# Substitutions in a helical minibinder against a response regulatory domain

A tryptophan, one helical turn from a second, distinguishes this site on the target, a response regulatory domain-containing protein. Structures were computed rather than measured, as was each verdict on whether binding rose, fell or held.

Target sequence: MSTADPAARGPRILLYSDDVDAREQVRLAVGRRLGRGEPDIEWTEVATADAAIAATEAGGLDVLVLDGEADKVGGLGLCRQLKDEVYACPPVVVLTGRPQDAWLASWSNADAVVSRPFDPVVLHAAIADIVHAGASGR

Starting binder: NKKEIRELKLEIYNVLVKIFRKIIDKEEKLESGGGDIKKIKKLKKEIKIFKAIYEYVKVNDSVEELKEILKELLEEEKR

Modelled complex:
Amino acid sequence: MSTADPAARGPRILLYSDDVDAREQVRLAVGRRLGRGEPDIEWTEVATADAAIAATEAGGLDVLVLDGEADKVGGLGLCRQLKDEVYACPPVVVLTGRPQDAWLASWSNADAVVSRPFDPVVLHAAIADIVHAGASGR
Amino acid sequence: NKKEIRELKLEIYNVLVKIFRKIIDKEEKLESGGGDIKKIKKLKKEIKIFKAIYEYVKVNDSVEELKEILKELLEEEKR
């Protein structure tokens, strides 16, 4: 009988962008773990809005990272729809192309916004703060 | 039917984001150039109009009305 403790399961992060390089930049900036001694991040990368919606509706995600600059379906409009239509939608970090789009992130009901060019410290902290707040011992 | 409504709303939201970005760009150019307060006020009123359109779309489940709104927004975006 396995007595392994599954409580060490890593945070589950959805990453939406149609741009492979953007997804790689996010993964590199955030790194393998959110903090020293913490379990590895479990990434779910999707390139289409339909896949992002399906993954979000399936549940089990701790945070969504949506590229506001994704070509066919931008992450700002997608965030707005997920927040409107998915019960208990996970917290969302939206990636924007410029700082002046911050109020659009607010309109979309995103929980955090990070603008390009990504500062790895800022991006890592935005995601870690959300995950650690959700994982507090309460 | 539900799928079609969801797809139409997402298309509308994406067009709205493009319209909002154009308005933000116009507003910033006016502000950095010693901006005409009346023109900036008009742009802020346009933002409020498009936010109201969002609020209507959010609760509208009529495929025909959503298609009409999308058509009108696409014409606005191309302007």

The 79-residue binder met the target through its first two helices. Each candidate was built from the current lead, initially this design, and compared with it.

## E4I+F20M+I24L

In helix 1, F20 and I24 both lay against target W103 and L104, also reaching W107 and Q100, respectively; E4 had no stable partner. Computed binding went down sharply. M20 lost target W107 and L24 lost Q100, suggesting poorer coverage of the tryptophan patch.

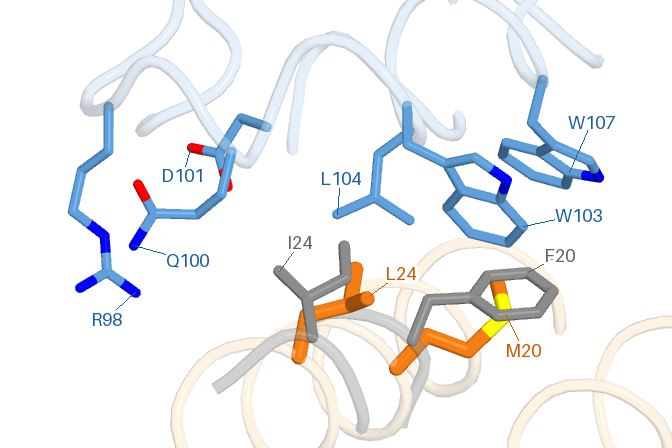
I24L and F20M near target W103, L104 and W107, with old side chains gray, new ones orange and target residues blue. These views use one predicted model apiece and draw its polar contacts as dashes; the discussion ignores those that don't recur across predictions.

## K9E+N14I+E28K

Binder N14 touched target V73 and hydrogen-bonded to the G74 backbone, while K9 grazed target Q81 and E85, and E28 met Q100. Predicted affinity decreased greatly, and the binder could not be placed reliably. Isoleucine cannot form asparagine's side-chain hydrogen bond, although either charge reversal may also have mattered.

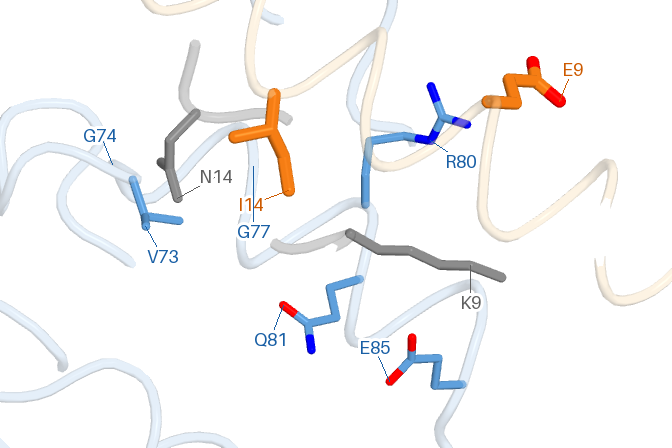
N14I and K9E near target V73, G74, Q81 and E85.

## L10F+I24H+Y54D

L10 rested on target V73, L78 and Q81, and I24 on Q100, W103 and L104. In helix 2, Y54 hydrogen-bonded to target R80 and D84 and leaned on W107. The candidate was inferior by the score. F10 added target A49 and D54 paired with R80, but H24 kept only W103. Lost hydrogen bonds to target D84, G68 and G74 may have outweighed the gains.

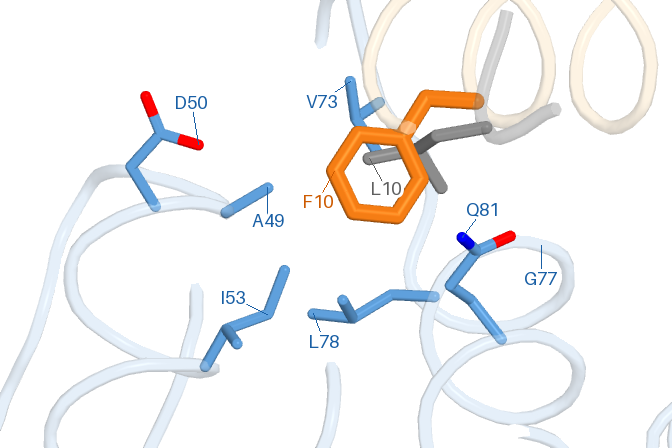
L10F near target A49, V73, L78 and Q81.

## R21E+E28S+K58R

R21, in helix 1, formed salt bridges with target E69 and D101; E28 touched target Q100, and K58 paired with D84. Computed binding went down. All three bridges disappeared, and S28 found no partner. Glutamate probably suited the two acidic neighbours poorly, though it was not tested alone.

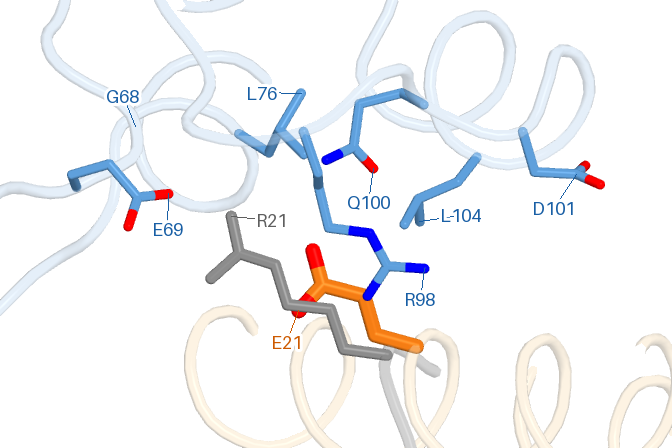
R21E near target E69, R98 and D101.

## I24L

Binder I24, which contacted target Q100, W103 and L104, was next replaced on its own. Predicted affinity increased, and this candidate became the current lead. L24 retained only target W103, while binder V17 gained L104. Leucine's greater helix propensity may have helped, since the contacts offer no clear explanation. The result also implicates F20M or E4I in the first candidate's decline.

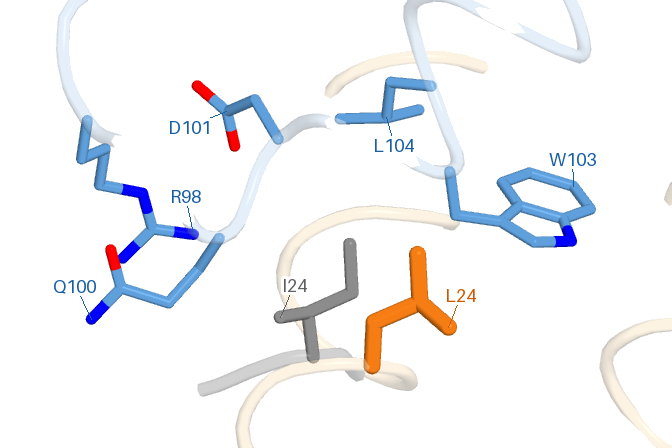
I24L near target Q100, W103 and L104.

## E28D

In the current lead, E28 only brushed target Q100. Shortening it left computed binding essentially unchanged, and the substitution was not kept. D28 made no lasting contact, suggesting that this marginal one had contributed little.

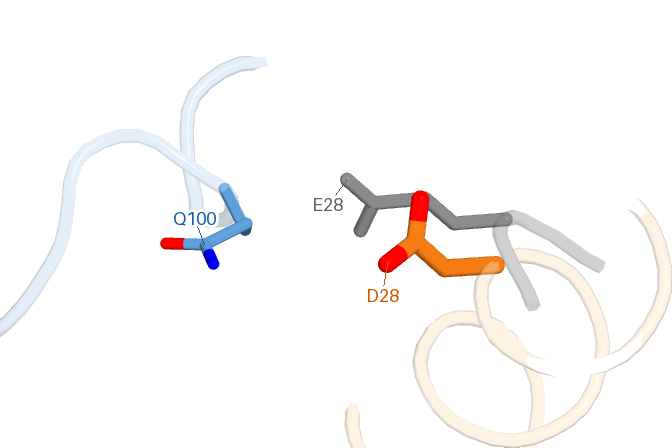
E28D near target Q100.

## R21V

R21 still bridged to target E69 and D101, and lay against L104 and the like-charged R98. With valine there, predicted affinity decreased steeply. V21 scarcely reached target L104, and binder V17 lost it. A new bridge from binder E28 to target R98 apparently could not replace a long, positive side chain at position 21.

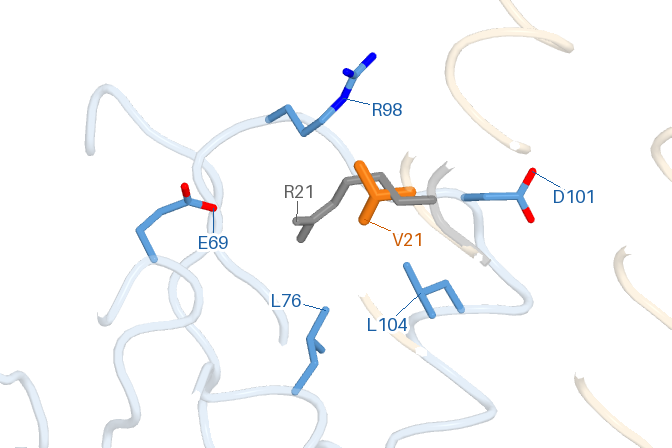
R21V near target E69, D101 and L104.

## E7D+Y13N+R21N

Binder E7 sat near the like-charged target D50, Y13 covered target G77 and Q81, and R21 held its salt bridges. This candidate was far inferior by the score. N13 hydrogen-bonded to target Q81 and reached W107, but D7 remained beside D50. N21 lost the bridges, as valine had, which probably contributed.

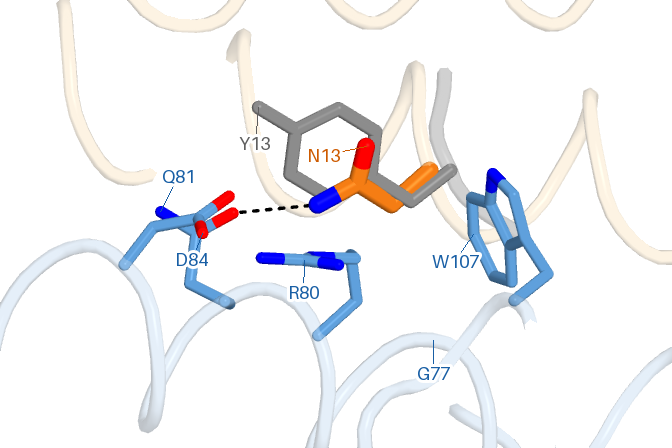
Y13N near target G77, Q81 and W107.

## R21K+K51V+E76A

R21 paired with target E69 and D101, K51 in helix 2 rested on target W103, and E76 in helix 3 had no regular contact. Computed binding went up, and all three substitutions joined I24L in the current lead. K21 kept target E69, hydrogen-bonded to the G68 backbone and no longer crowded R98. V51 stayed on target W103, now accompanied by binder F50. Reduced repulsion or better nonpolar packing could explain the gain.

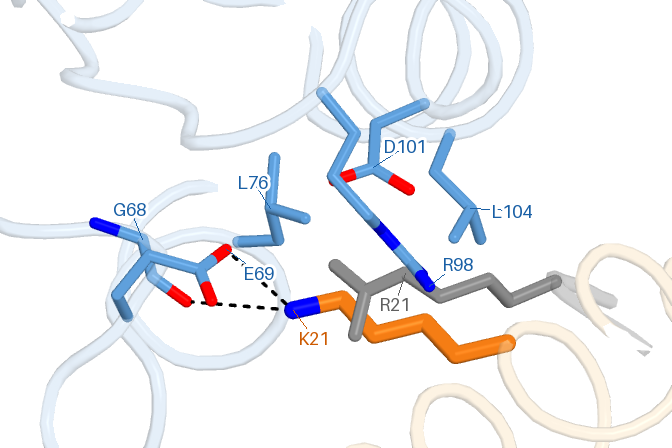
R21K near target G68, E69 and R98.

## K21R

K21, bonded to target G68 and E69, was returned to arginine. Predicted affinity decreased. R21 recovered target D101 but lost G68 and again approached R98, while binder F50 left W103. This isolated a benefit of lysine in this background, perhaps because its compact charged tip fits better among mixed charges.

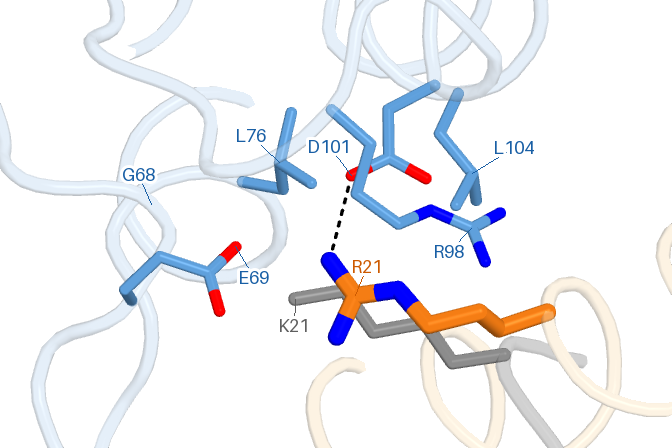
K21R near target G68, E69, R98 and D101.

## L10F+D25E+Y54F

L10 lay on target V73, L78 and Q81, D25 paired with target R98, and Y54 hydrogen-bonded to target R80 and D84. Computed binding went down markedly, with no dependable model of the complex. Removing the tyrosine hydroxyl is a plausible cause, as are added bulk at position 10 and a longer acid at 25.

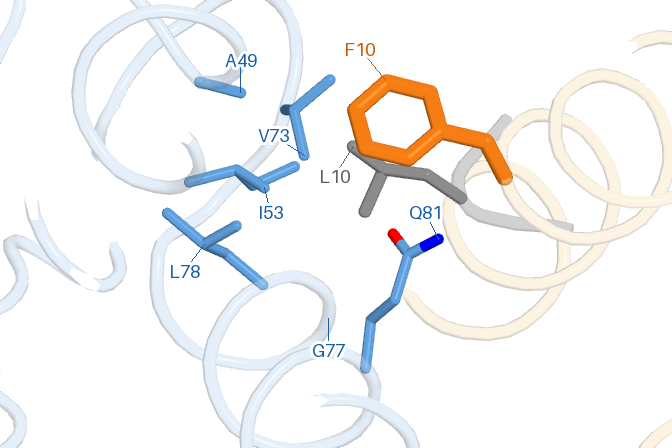
L10F near target V73, L78 and Q81.

## R6N+N14M+I47Y

R6 formed a salt bridge with target E57, N14 bonded to the target backbone at K72 and G74, and I47 touched target W103. A large decrease in predicted affinity followed. The binder's position was uncertain, so lost polar anchors and crowding by tyrosine remain conjectures.

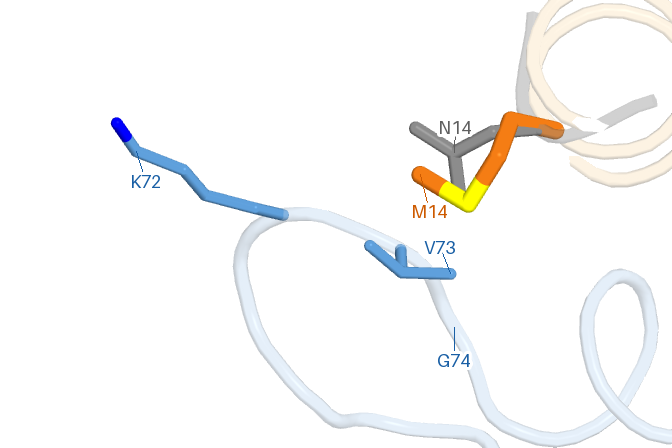
N14M near target K72, V73 and G74.

## V17F+K18N+E28L

V17 nestled among target L76, L104 and W107, K18 skimmed target D71 and K72, and E28 hydrogen-bonded to target Q100. The candidate proved much inferior by the score and yielded no trustworthy binding geometry. Phenylalanine may have overfilled valine's space, though its effect was not separated from the others.

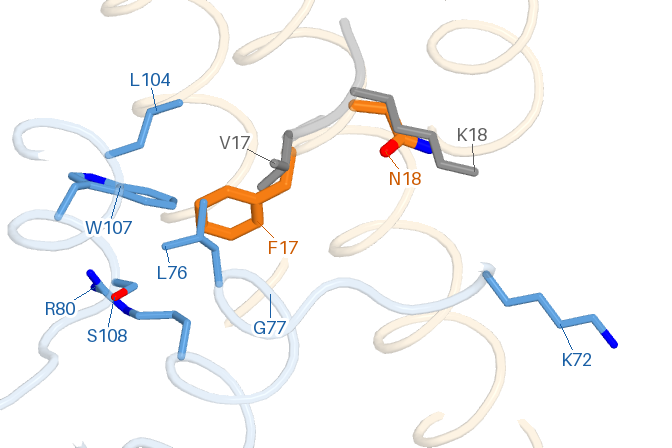
V17F and K18N near target K72, L76, L104 and W107.

## L10V+K18E+V51A

L10 contacted target V73, L78 and Q81, K18 lay at the fringe of target D71 and K72, and V51 met target W103. Computed binding went down substantially. V10 lost target L78, E18 had no stable partner, and neither A51 nor binder F50 held W103. The smaller side chains probably left nonpolar surface uncovered.

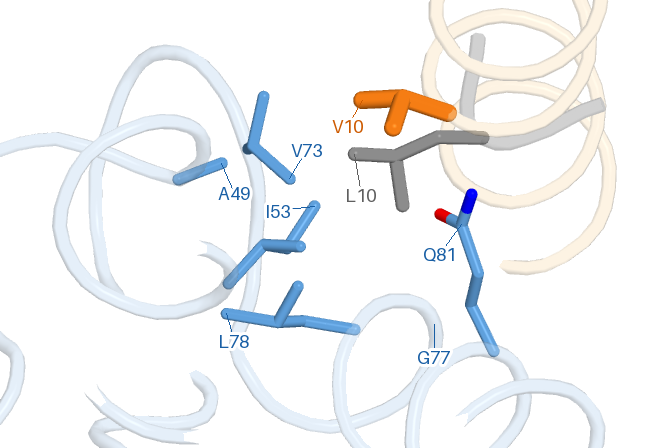
L10V near target V73, L78 and Q81.

## R6M+F20M+K21R

R6 paired with target E57, F20 covered target W103 and L104, and K21 engaged target G68 and E69. Predicted affinity decreased. M6 lost the salt bridge, M20 added target W107, and R21 again sat near R98. Arginine at 21 had been unfavourable alone, so the methionines need not have caused the decline.

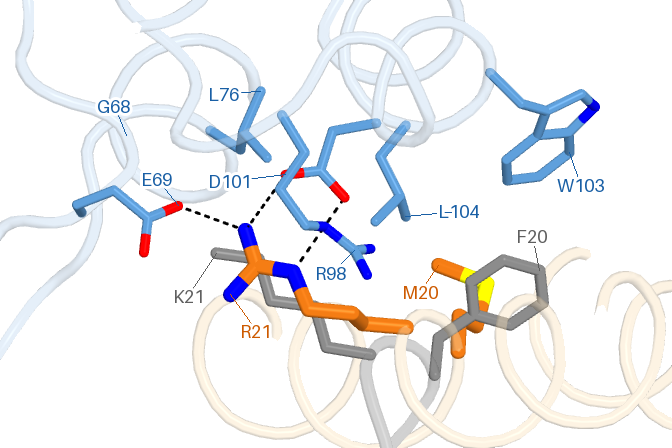
K21R and F20M near target E69, R98, W103 and L104.

## R6M+I47V+V63I

R6 bridged to target E57 and I47 leaned on target W103, whereas V63 in helix 3 lacked a consistent partner. By the score, the result was greatly inferior. M6 touched target E85 but gave up E57, V47 retained W103, and binder K21 lost its bond to G68. The missing polar links may account for the drop.

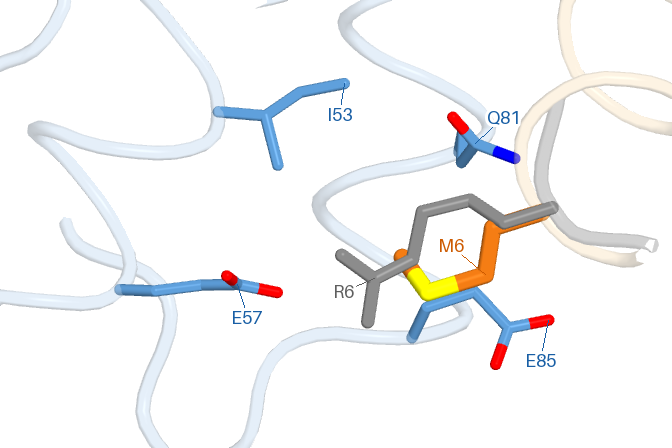
R6M near target E57, Q81 and E85.

## R6M+I23L+I47V

R6 and I47, the partners of target E57 and W103, were changed alongside I23, which made no persistent target contact. Computed binding again went down sharply. L23 gained no partner, and the links to target E57 and G68 vanished as before. The repetition points to R6M, I47V or both, without distinguishing them.

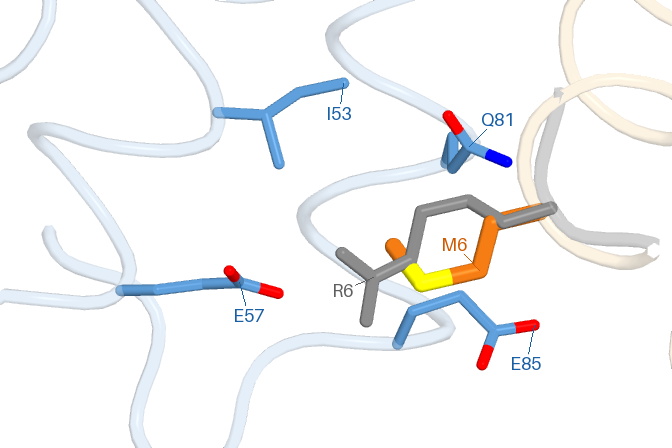
R6M near target I53, E57 and Q81.

## I24L+R21K+K51V+E76A

The best design carried these four substitutions. Its interface was confidently modelled, and its predicted affinity was far above that of the starting binder.

Final sequence: NKKEIRELKLEIYNVLVKIFKKILDKEEKLESGGGDIKKIKKLKKEIKIFVAIYEYVKVNDSVEELKEILKELLEAEKR

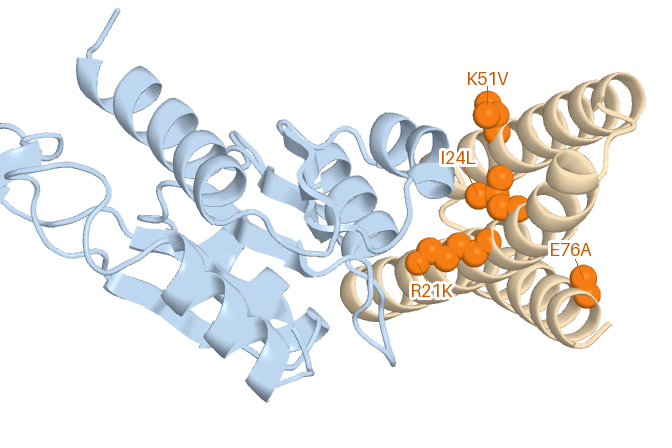
The final complex, with the target pale blue, the binder pale orange and side chains that differ from the start as orange spheres.

The predictions favour nonpolar coverage of target W103, L104 and W107, supplied collectively by binder V17, F20, I47, F50 and V51, with Y13 and Y54 also reaching W107. Binder L10 covers a second patch at target V73 and L78. Single substitutions give the firmest preferences: leucine over isoleucine at position 24, and lysine over arginine at 21, where a long, positive side chain reaches target E69.

The favoured designs also kept polar anchors: binder R6 to target E57, N14 to the backbone around G74, D25 to R98, and Y54 to R80 and D84. The predictions argue against short or acidic residues at 21. Less certainly, because these changes came in combinations, they also discourage removing the anchors, resizing L10, enlarging V17 or trimming the side chains that cover target W103.